# Tuning a minibinder against a helix-turn-helix protein, swap by swap

Our starting design is an 84-residue helical minibinder, and its target is a helix-turn-helix protein from Actinobaculum suis. Nothing here comes from an assay: the structures and the binding outcomes are all predictions from a computer model.

Target sequence: MDVSAEIRAEMARQGVTVTEVAAAANVSRNWLSSRINGRVAIRLDDLGLVSQALNIPAYEFVRRASENRRCEAKAA

Starting design: QEYLELSEEEERLLTRELVRLMKSGGMTMELVIDYVPILTELSEEQFRSVLRRLAEMVKDNERGRRQFRIFRKLVEKIRKALNQ

Predicted structure:
């Protein structure tokens, strides 16, 4: 599981749309959509904008992605 | 939990690659996830040595300094979470 998947999961958990998050992060909808769907790599600078918009610390997305990789290996 | 210990040459190569990525803006979240296990498993002494080297090597580049501040905060937080 990667950081983009963790961002999508959090958006689903909060019930927020791509349009709403993009507005909150002051980026275009296409900018956000391309990154959370994996078409464009999420850079270190990009994560801060998304984390602020979702009120989740940036390191938490990385922690979740790392933890889910471990859980996926265990379940397999 | 096993501590990772890098040779002097390995530490130098790691810091050089991270600085290259920081100065170029090429640090992606995929790369961060690859580096997180390494940086979180180092001894406190070697972790601080790596951070000190990174700080010195990016001093001449604003993008590098900004990228380093973000990266350091992220890795320090994850390291604390794993040690709690």
């Amino acid at each position: 599981m990667d950081v983009s998947a963790e961002i999508r999961a959090e958006m689903a958990r909060q019930g927020v749309t791509v349009t709403e998050v993009a507005a909150a992060a002051n980026v275009s909808r296409n900018w956000l959509s391309s990154r959370i769907n994996g078409r464009v790599a999420i850079r270190l600078d990009d994560l801060g904008l998304v984390s602020q918009a979702l009120n989740i610390p940036a390191y938490e997305f990385v922690r979740r992605a790392s933890e889910n990789r471990r859980c996926e290996a265990k379940a397999a | 939990q096993e501590y990772l210990e890098l040779s002097e040459e390995e530490e130098r190569l790691l810091t050089r690659e991270l600085v290259r990525l920081m100065k170029s803006g090429g640090m992606t979240m995929e790369l961060v996830i690859d580096y997180v296990p390494i940086l979180t498993e180092l001894s406190e002494e070697q972790f601080r040595s790596v951070l000190r080297r990174l700080a010195e090597m990016v001093k001449d580049n604003e993008r590098g300094r900004r990228q380093f501040r973000i990266f350091r905060k992220l890795v320090e937080k994850i390291r604390k979470a794993l040690n709690q």

The binder meets the target with a loop and its second and fourth helices. Met27 in that loop and Met29 in helix 2 make backbone hydrogen bonds to the target's Leu44 and Ile42, respectively. Helix 4 runs across the target's Leu44, Tyr59 and Val62, a largely hydrophobic surface.

Each round changes the current lead, meaning the best design so far, and is judged against it.

## Round 1: L74F

The binder's Leu74, in helix 4, rests against the target's Ala58, Tyr59 and Val62. What does an aromatic ring do here?

Result: The variant is predicted to bind much more weakly, and Leu74 stays. Phenylalanine keeps those contacts and also reaches the target's Leu44 and Leu47. Touching more is not the same as fitting well, and the rigid ring may be too bulky.

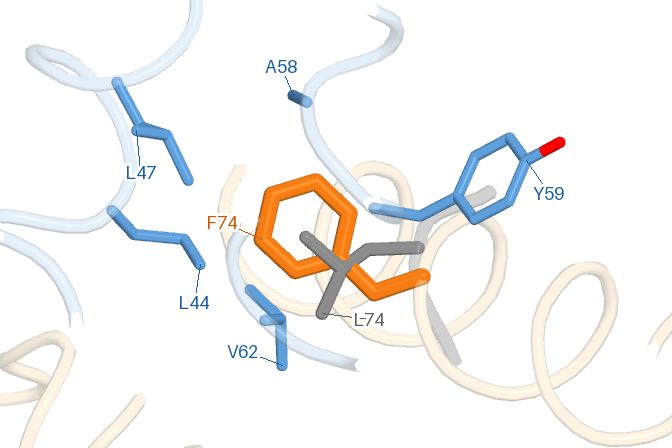
L74F beside the target's Leu44, Leu47, Ala58, Tyr59 and Val62, with the old side chain in gray, the new one in orange and target residues in blue. Dashes in these pictures mark polar contacts in a single prediction; the text follows the consensus of the predictions, so the two can differ.

## Round 2: R66Y/I70L

In helix 4, Arg66 has no lasting contact with the target, while Ile70 leans on the target's Leu44. How do tyrosine and leucine compare?

Result: Much weaker binding is predicted, so both swaps are dropped. The model cannot place this variant reliably on the target. Reshaping the contact with Leu44 could be responsible, but so could the new tyrosine.

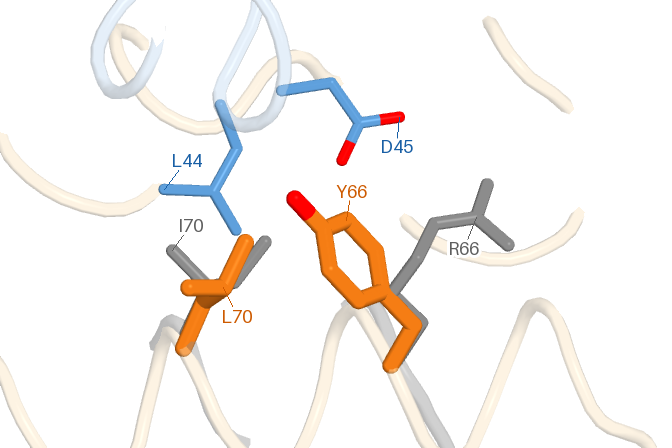
R66Y/I70L laid onto the earlier design's pose, with the target's Leu44 and Asp45.

## Round 3: L74I

Leu74 still faces the target's Ala58, Tyr59 and Val62. What about isoleucine, which has the same atoms but branches closer to the backbone?

Result: This design is predicted to bind more tightly and becomes the current lead. Ile74 gives up Ala58 but keeps Tyr59 and Val62. The binder's Val32 now meets the target's Val62, and its Ile78 reaches the target's Arg63. The new shape may let both helices settle more comfortably.

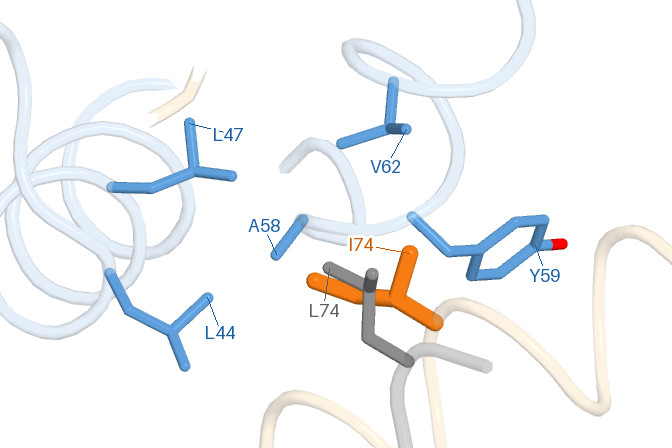
L74I among the target's Leu44, Leu47, Ala58, Tyr59 and Val62.

## Round 4: G26R

Gly26 sits in the binder's loop without a regular partner on the target. What happens with a long, positively charged arginine?

Result: Predicted binding is about the same, and the lead is unchanged. Arg26 finds no partner either, while the binder's Met27 loses its packing against the target's Leu44. The loop apparently does not need glycine's flexibility here.

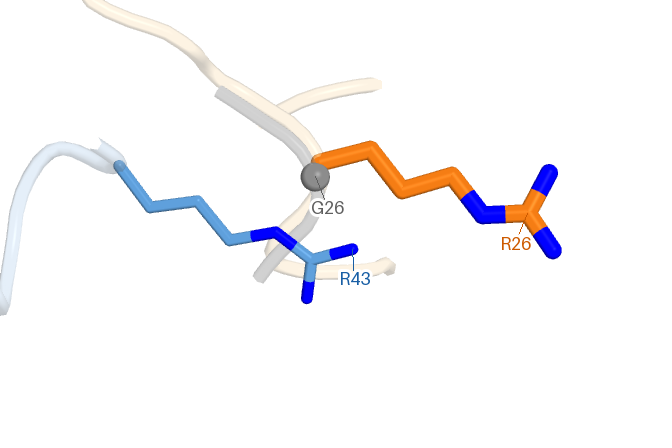
G26R near the target's Arg43.

## Round 5: M29A

Met29, in helix 2, nestles among the target's Val3, Ile42, Leu44 and Leu47, and its backbone bonds to Ile42. What if it is cut back to alanine?

Result: The variant is predicted to bind about as tightly, and the lead keeps Met29. Ala29 retains only Val3 and the backbone bond, and some neighboring contacts fade. However, the binder's Glu30 gains a salt bridge to the target's Arg69 and a hydrogen bond to the Val3 backbone. These may offset the lost packing, though Glu30 also nears the target's similarly charged Asp2.

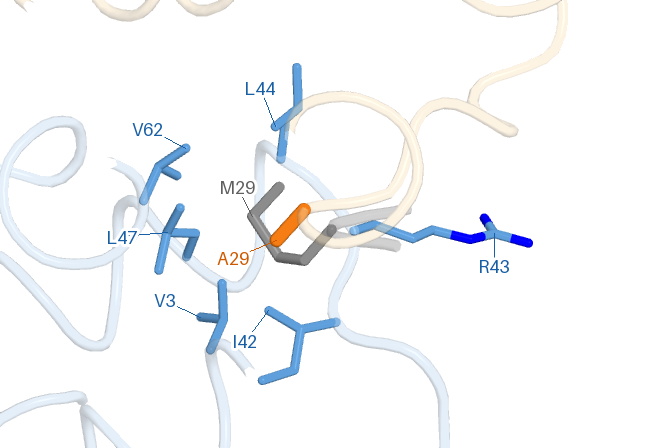
M29A with the target's Val3, Ile42, Arg43, Leu44, Leu47 and Val62.

## Round 6: K77E/L82A

Along helix 4, Lys77 lies against the target's Tyr59, and Leu82 just grazes its Arg70. What comes of reversing the charge of one and shortening the other?

Result: Predicted binding hardly moves, so neither swap is kept. Glu77 still lies against Tyr59, while Ala82 makes no lasting contact. The tyrosine may simply need a stretch of carbon chain beside it, which both lysine and glutamate supply.

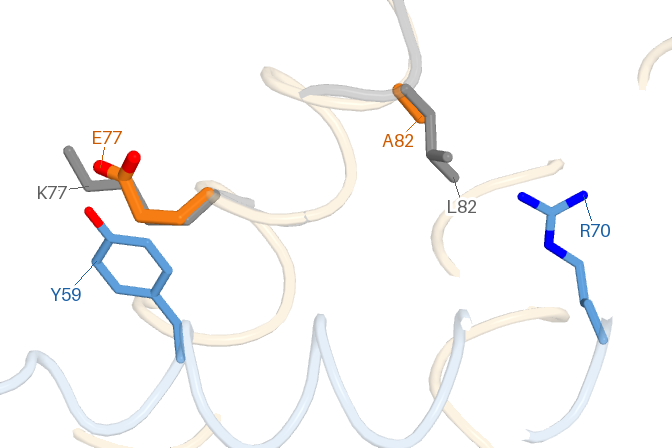
K77E/L82A with the target's Tyr59 and Arg70.

## Round 7: T28A

Thr28, the loop residue just before helix 2, touches the target's Ala41. How does alanine fare in its place?

Result: The design is predicted to bind far more weakly, and threonine stays. Ala28 only brushes the target's Ala41, Ile42 and Arg43, and the binder's Val32 and Ile33 slip off the target's Val62. Round 5 lost similar contacts at little cost, so they cannot be the whole explanation. Threonine often caps the start of a helix with its hydroxyl, and it may steady helix 2 that way.

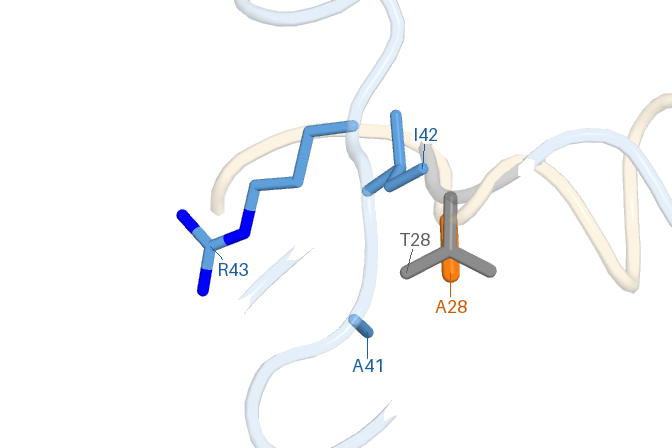
T28A alongside the target's Ala41, Ile42 and Arg43.

## Round 8: K73L

Lys73 is in helix 4 but has no stable contact with the target. Does a hydrophobic leucine change anything?

Result: The prediction is essentially unchanged, and so is the lead. Leu73 also stays clear of the target, so its greasy side chain probably has nothing there to bury itself against.

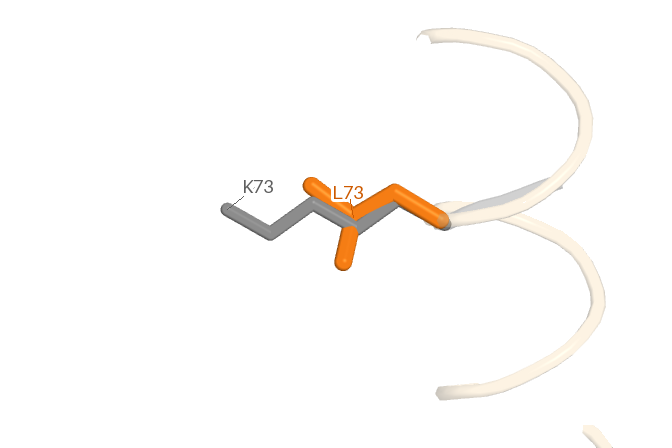
K73L, with no target residue close enough to draw.

## Round 9: I33V

In the current lead, Ile33 of helix 2 touches the target's Val3, Val62, Ala65 and Arg69. What does valine, one carbon smaller, do?

Result: Tighter binding is predicted, and Val33 joins Ile74 in the current lead. It leaves Val3 and Val62 and sits against the target's Ala65, Ser66 and Arg69. The binder's Met29 also picks up the target's Arg43. A shorter side chain plausibly suits the shallow surface formed by a small alanine and serine.

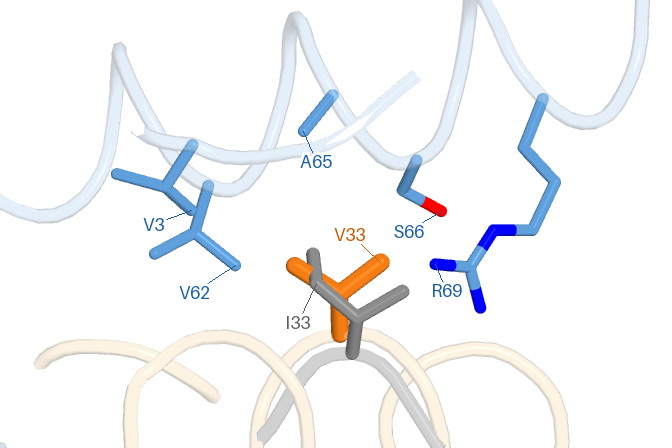
I33V with the target's Val3, Val62, Ala65, Ser66 and Arg69.

## Round 10: L51M

Leu51 lies in helix 3, away from the interface. What is the effect of a more flexible methionine?

Result: The variant is predicted to bind about as well as the lead, which stays in place. Met51 does not engage the target either, and this mild hydrophobic exchange seems to leave the binding face undisturbed.

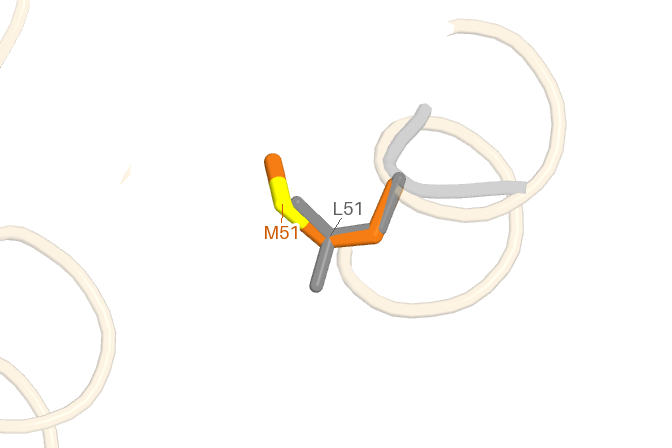
L51M, with no target residue near enough to appear.

## Round 11: E30D/I74P

Glu30 in helix 2 sits near the target's Asp2, another negative charge, while Ile74 touches the target's Tyr59 and Val62. How do aspartate and proline fare together?

Result: The pair is predicted to bind much more weakly and is discarded. Asp30 hydrogen-bonds to the backbone of the target's Val3, but Pro74 keeps only Tyr59, and other contacts fade on both helices. Proline disrupts helical hydrogen bonding, making it the likelier cause, although the swaps are not tested separately.

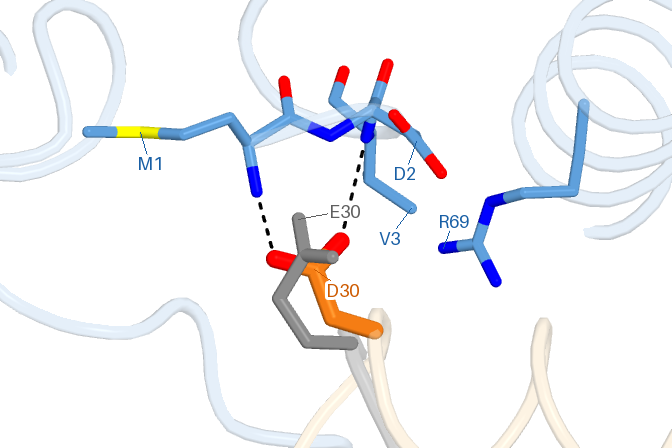
E30D near the target's Met1, Asp2, Val3 and Arg69.

## Round 12: M29V

Met29 now touches the target's Val3, Ile42, Arg43, Leu44 and Leu47. What happens with a short, branched valine?

Result: Binding is predicted to stay about level, so methionine remains. Val29 keeps all those neighbors except Arg43, along with the backbone bond to Ile42. Taken with alanine, this suggests that the backbone bond matters more here than side-chain length.

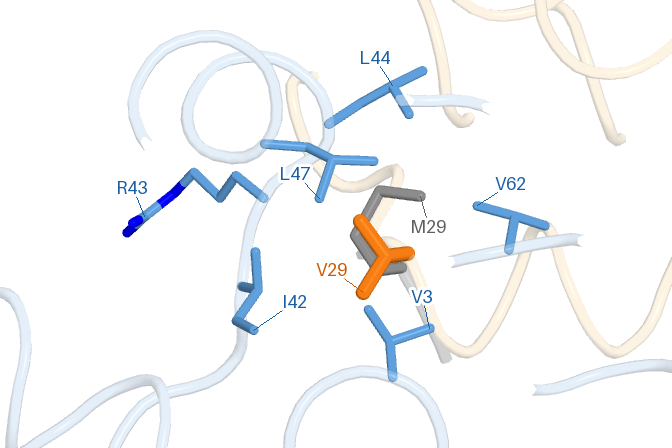
M29V among the target's Val3, Ile42, Arg43, Leu44, Leu47 and Val62.

## Round 13: V32L/Q67N

Val32 in helix 2 touches the target's Val62. Gln67 in helix 4 rests on the target's Leu44 and hydrogen-bonds to its Asp45. What follows from lengthening the first and shortening the second?

Result: This variant is predicted to bind more weakly, and the lead stands. Leu32 still meets Val62 and Asn67 still meets Leu44, but the bond to Asp45 is gone. Asparagine may be too short to reach, though the larger leucine could also contribute.

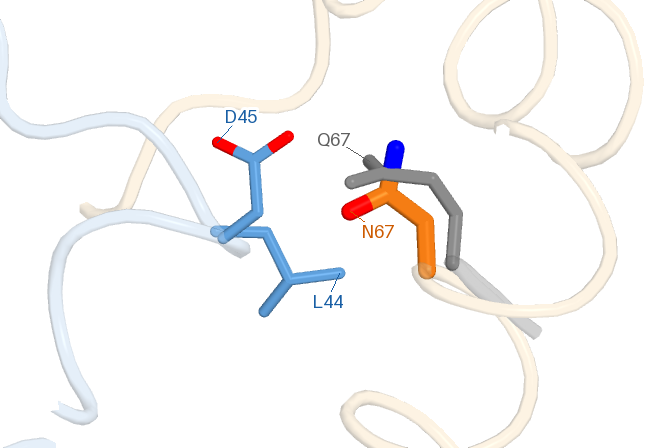
Q67N beside the target's Leu44 and Asp45.

## Round 14: F71V

Phe71, in helix 4, makes only glancing contact with the target's Leu44. How does valine do instead?

Result: Weaker binding is predicted, so Phe71 is retained. Val71 actually makes fuller contact with Leu44, so the contacts do not account for the outcome. Perhaps the large ring supports the binder's own core.

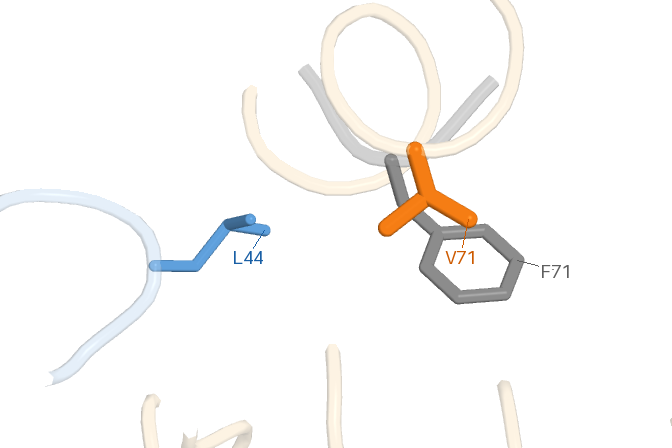
F71V next to the target's Leu44.

## Round 15: M29F/Q67H

Met29 occupies the patch around the target's Val3, Ile42 and Leu47, and Gln67 touches the target's Leu44 while bonding to Asp45. What do rings at both positions do?

Result: The design is predicted to bind far more weakly, and neither swap is adopted. Phe29 keeps methionine's contacts and adds the target's Val62, while His67 stays on Leu44 but loses Asp45. Crowding at position 29, the missing hydrogen bond or both could be at fault.

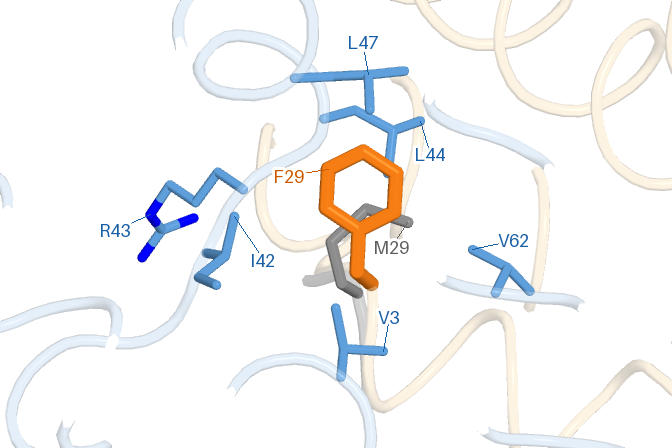
M29F amid the target's Val3, Ile42, Arg43, Leu44, Leu47 and Val62.

## Round 16: L82Q

Leu82, near the end of helix 4, has no persistent target contact in the current lead. What about a polar glutamine?

Result: Little changes in predicted binding, and the swap is set aside. Gln82 only skims the target's Arg70, probably too lightly to matter.

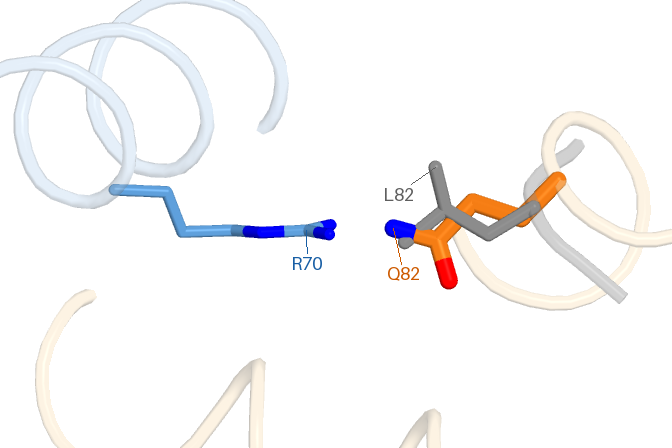
L82Q near the target's Arg70.

## Round 17: I74K

Ile74 sits against the target's Tyr59 and Val62. How does a long, charged lysine behave there?

Result: The variant is predicted to bind much more weakly, so isoleucine stays. No trustworthy bound arrangement emerges. A likely reason is the cost of taking a charge out of water and burying it against a hydrophobic surface.

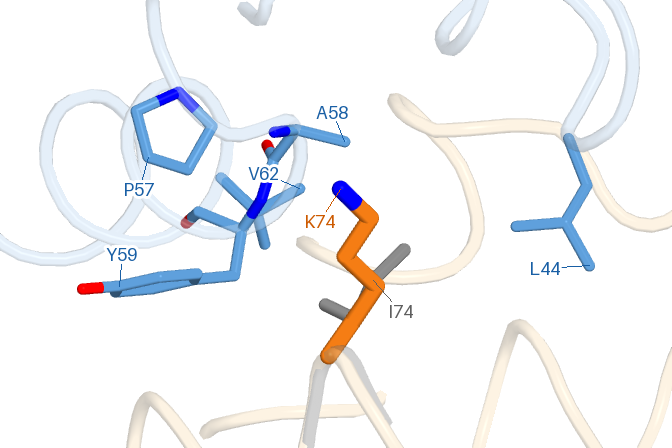
I74K laid onto the earlier design's pose, with the target's Leu44, Pro57, Ala58, Tyr59 and Val62.

## Round 18: I74V

Valine shares the branching of Ile74 but has one carbon fewer. How does it compare against the target's Tyr59 and Val62?

Result: It is predicted to bind more weakly, leaving Ile74 in the lead. Val74 touches the same residues but presumably fills the space less completely. With leucine and phenylalanine also trailing isoleucine, both size and shape appear to count.

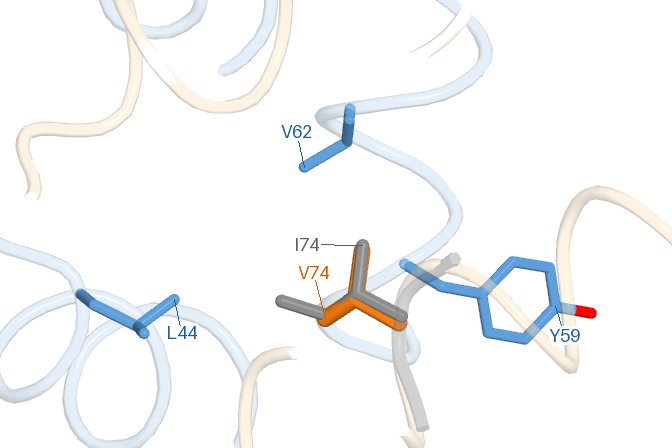
I74V with the target's Leu44, Tyr59 and Val62.

## Round 19: I78V/L82V

Ile78 in helix 4 touches the target's Tyr59, Val62 and Arg63, while Leu82 has no settled contact. What happens when both become valine?

Result: The design is predicted to bind more tightly and takes over as the current lead. Val78 keeps the same partners and Val82 has none, so the contacts offer no explanation. A snugger fit at position 78 is plausible, but the gain can only be credited to the pair.

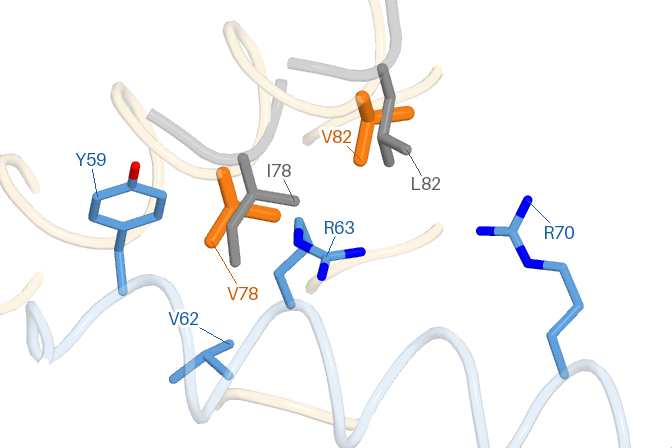
I78V/L82V with the target's Tyr59, Val62, Arg63 and Arg70.

## The final design

The best design overall carries I33V/L74I/I78V/L82V. It is predicted to bind far more tightly than the starting design, and the model is confident about its interface.

Final sequence: QEYLELSEEEERLLTRELVRLMKSGGMTMELVVDYVPILTELSEEQFRSVLRRLAEMVKDNERGRRQFRIFRKIVEKVRKAVNQ

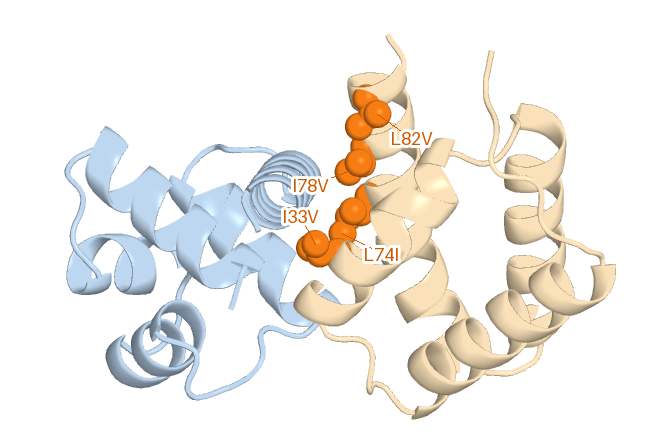
The whole final complex, with the target in pale blue, the binder in pale orange and side chains that differ from the start as orange spheres.

## What this target wants from a binder

The predictions favor compact, branched hydrophobic side chains against the target's helical surface from Tyr59 to Arg69. Binder position 74 is especially selective, with isoleucine the best residue tried against Tyr59 and Val62. Valine is preferred at 33, facing Ala65, Ser66 and Arg69. Valine at 78, facing Tyr59, Val62 and Arg63, is favored when paired with valine at 82.

Around the target's Ile42 and Leu44, the modelled interface relies on backbone hydrogen bonds from binder positions 27 and 29. Methionine, valine and alanine all serve at 29, while the predictions favor keeping Thr28 and Phe71. Gln67, which bonds to the target's Asp45, and Ile70, which rests on Leu44, also look worth keeping, although both were changed only in paired swaps. At the edge, the final model adds a salt bridge from the binder's Asp34 to the target's Arg69.

The predictions argue against a ring, a charge or a smaller side chain at 74, and probably against proline there too. The swaps tried at binder positions 26, 51 and 73, which lack lasting target contacts, offer little. Across these models, a well-fitted side chain tends to be worth more than one that simply touches more of the target.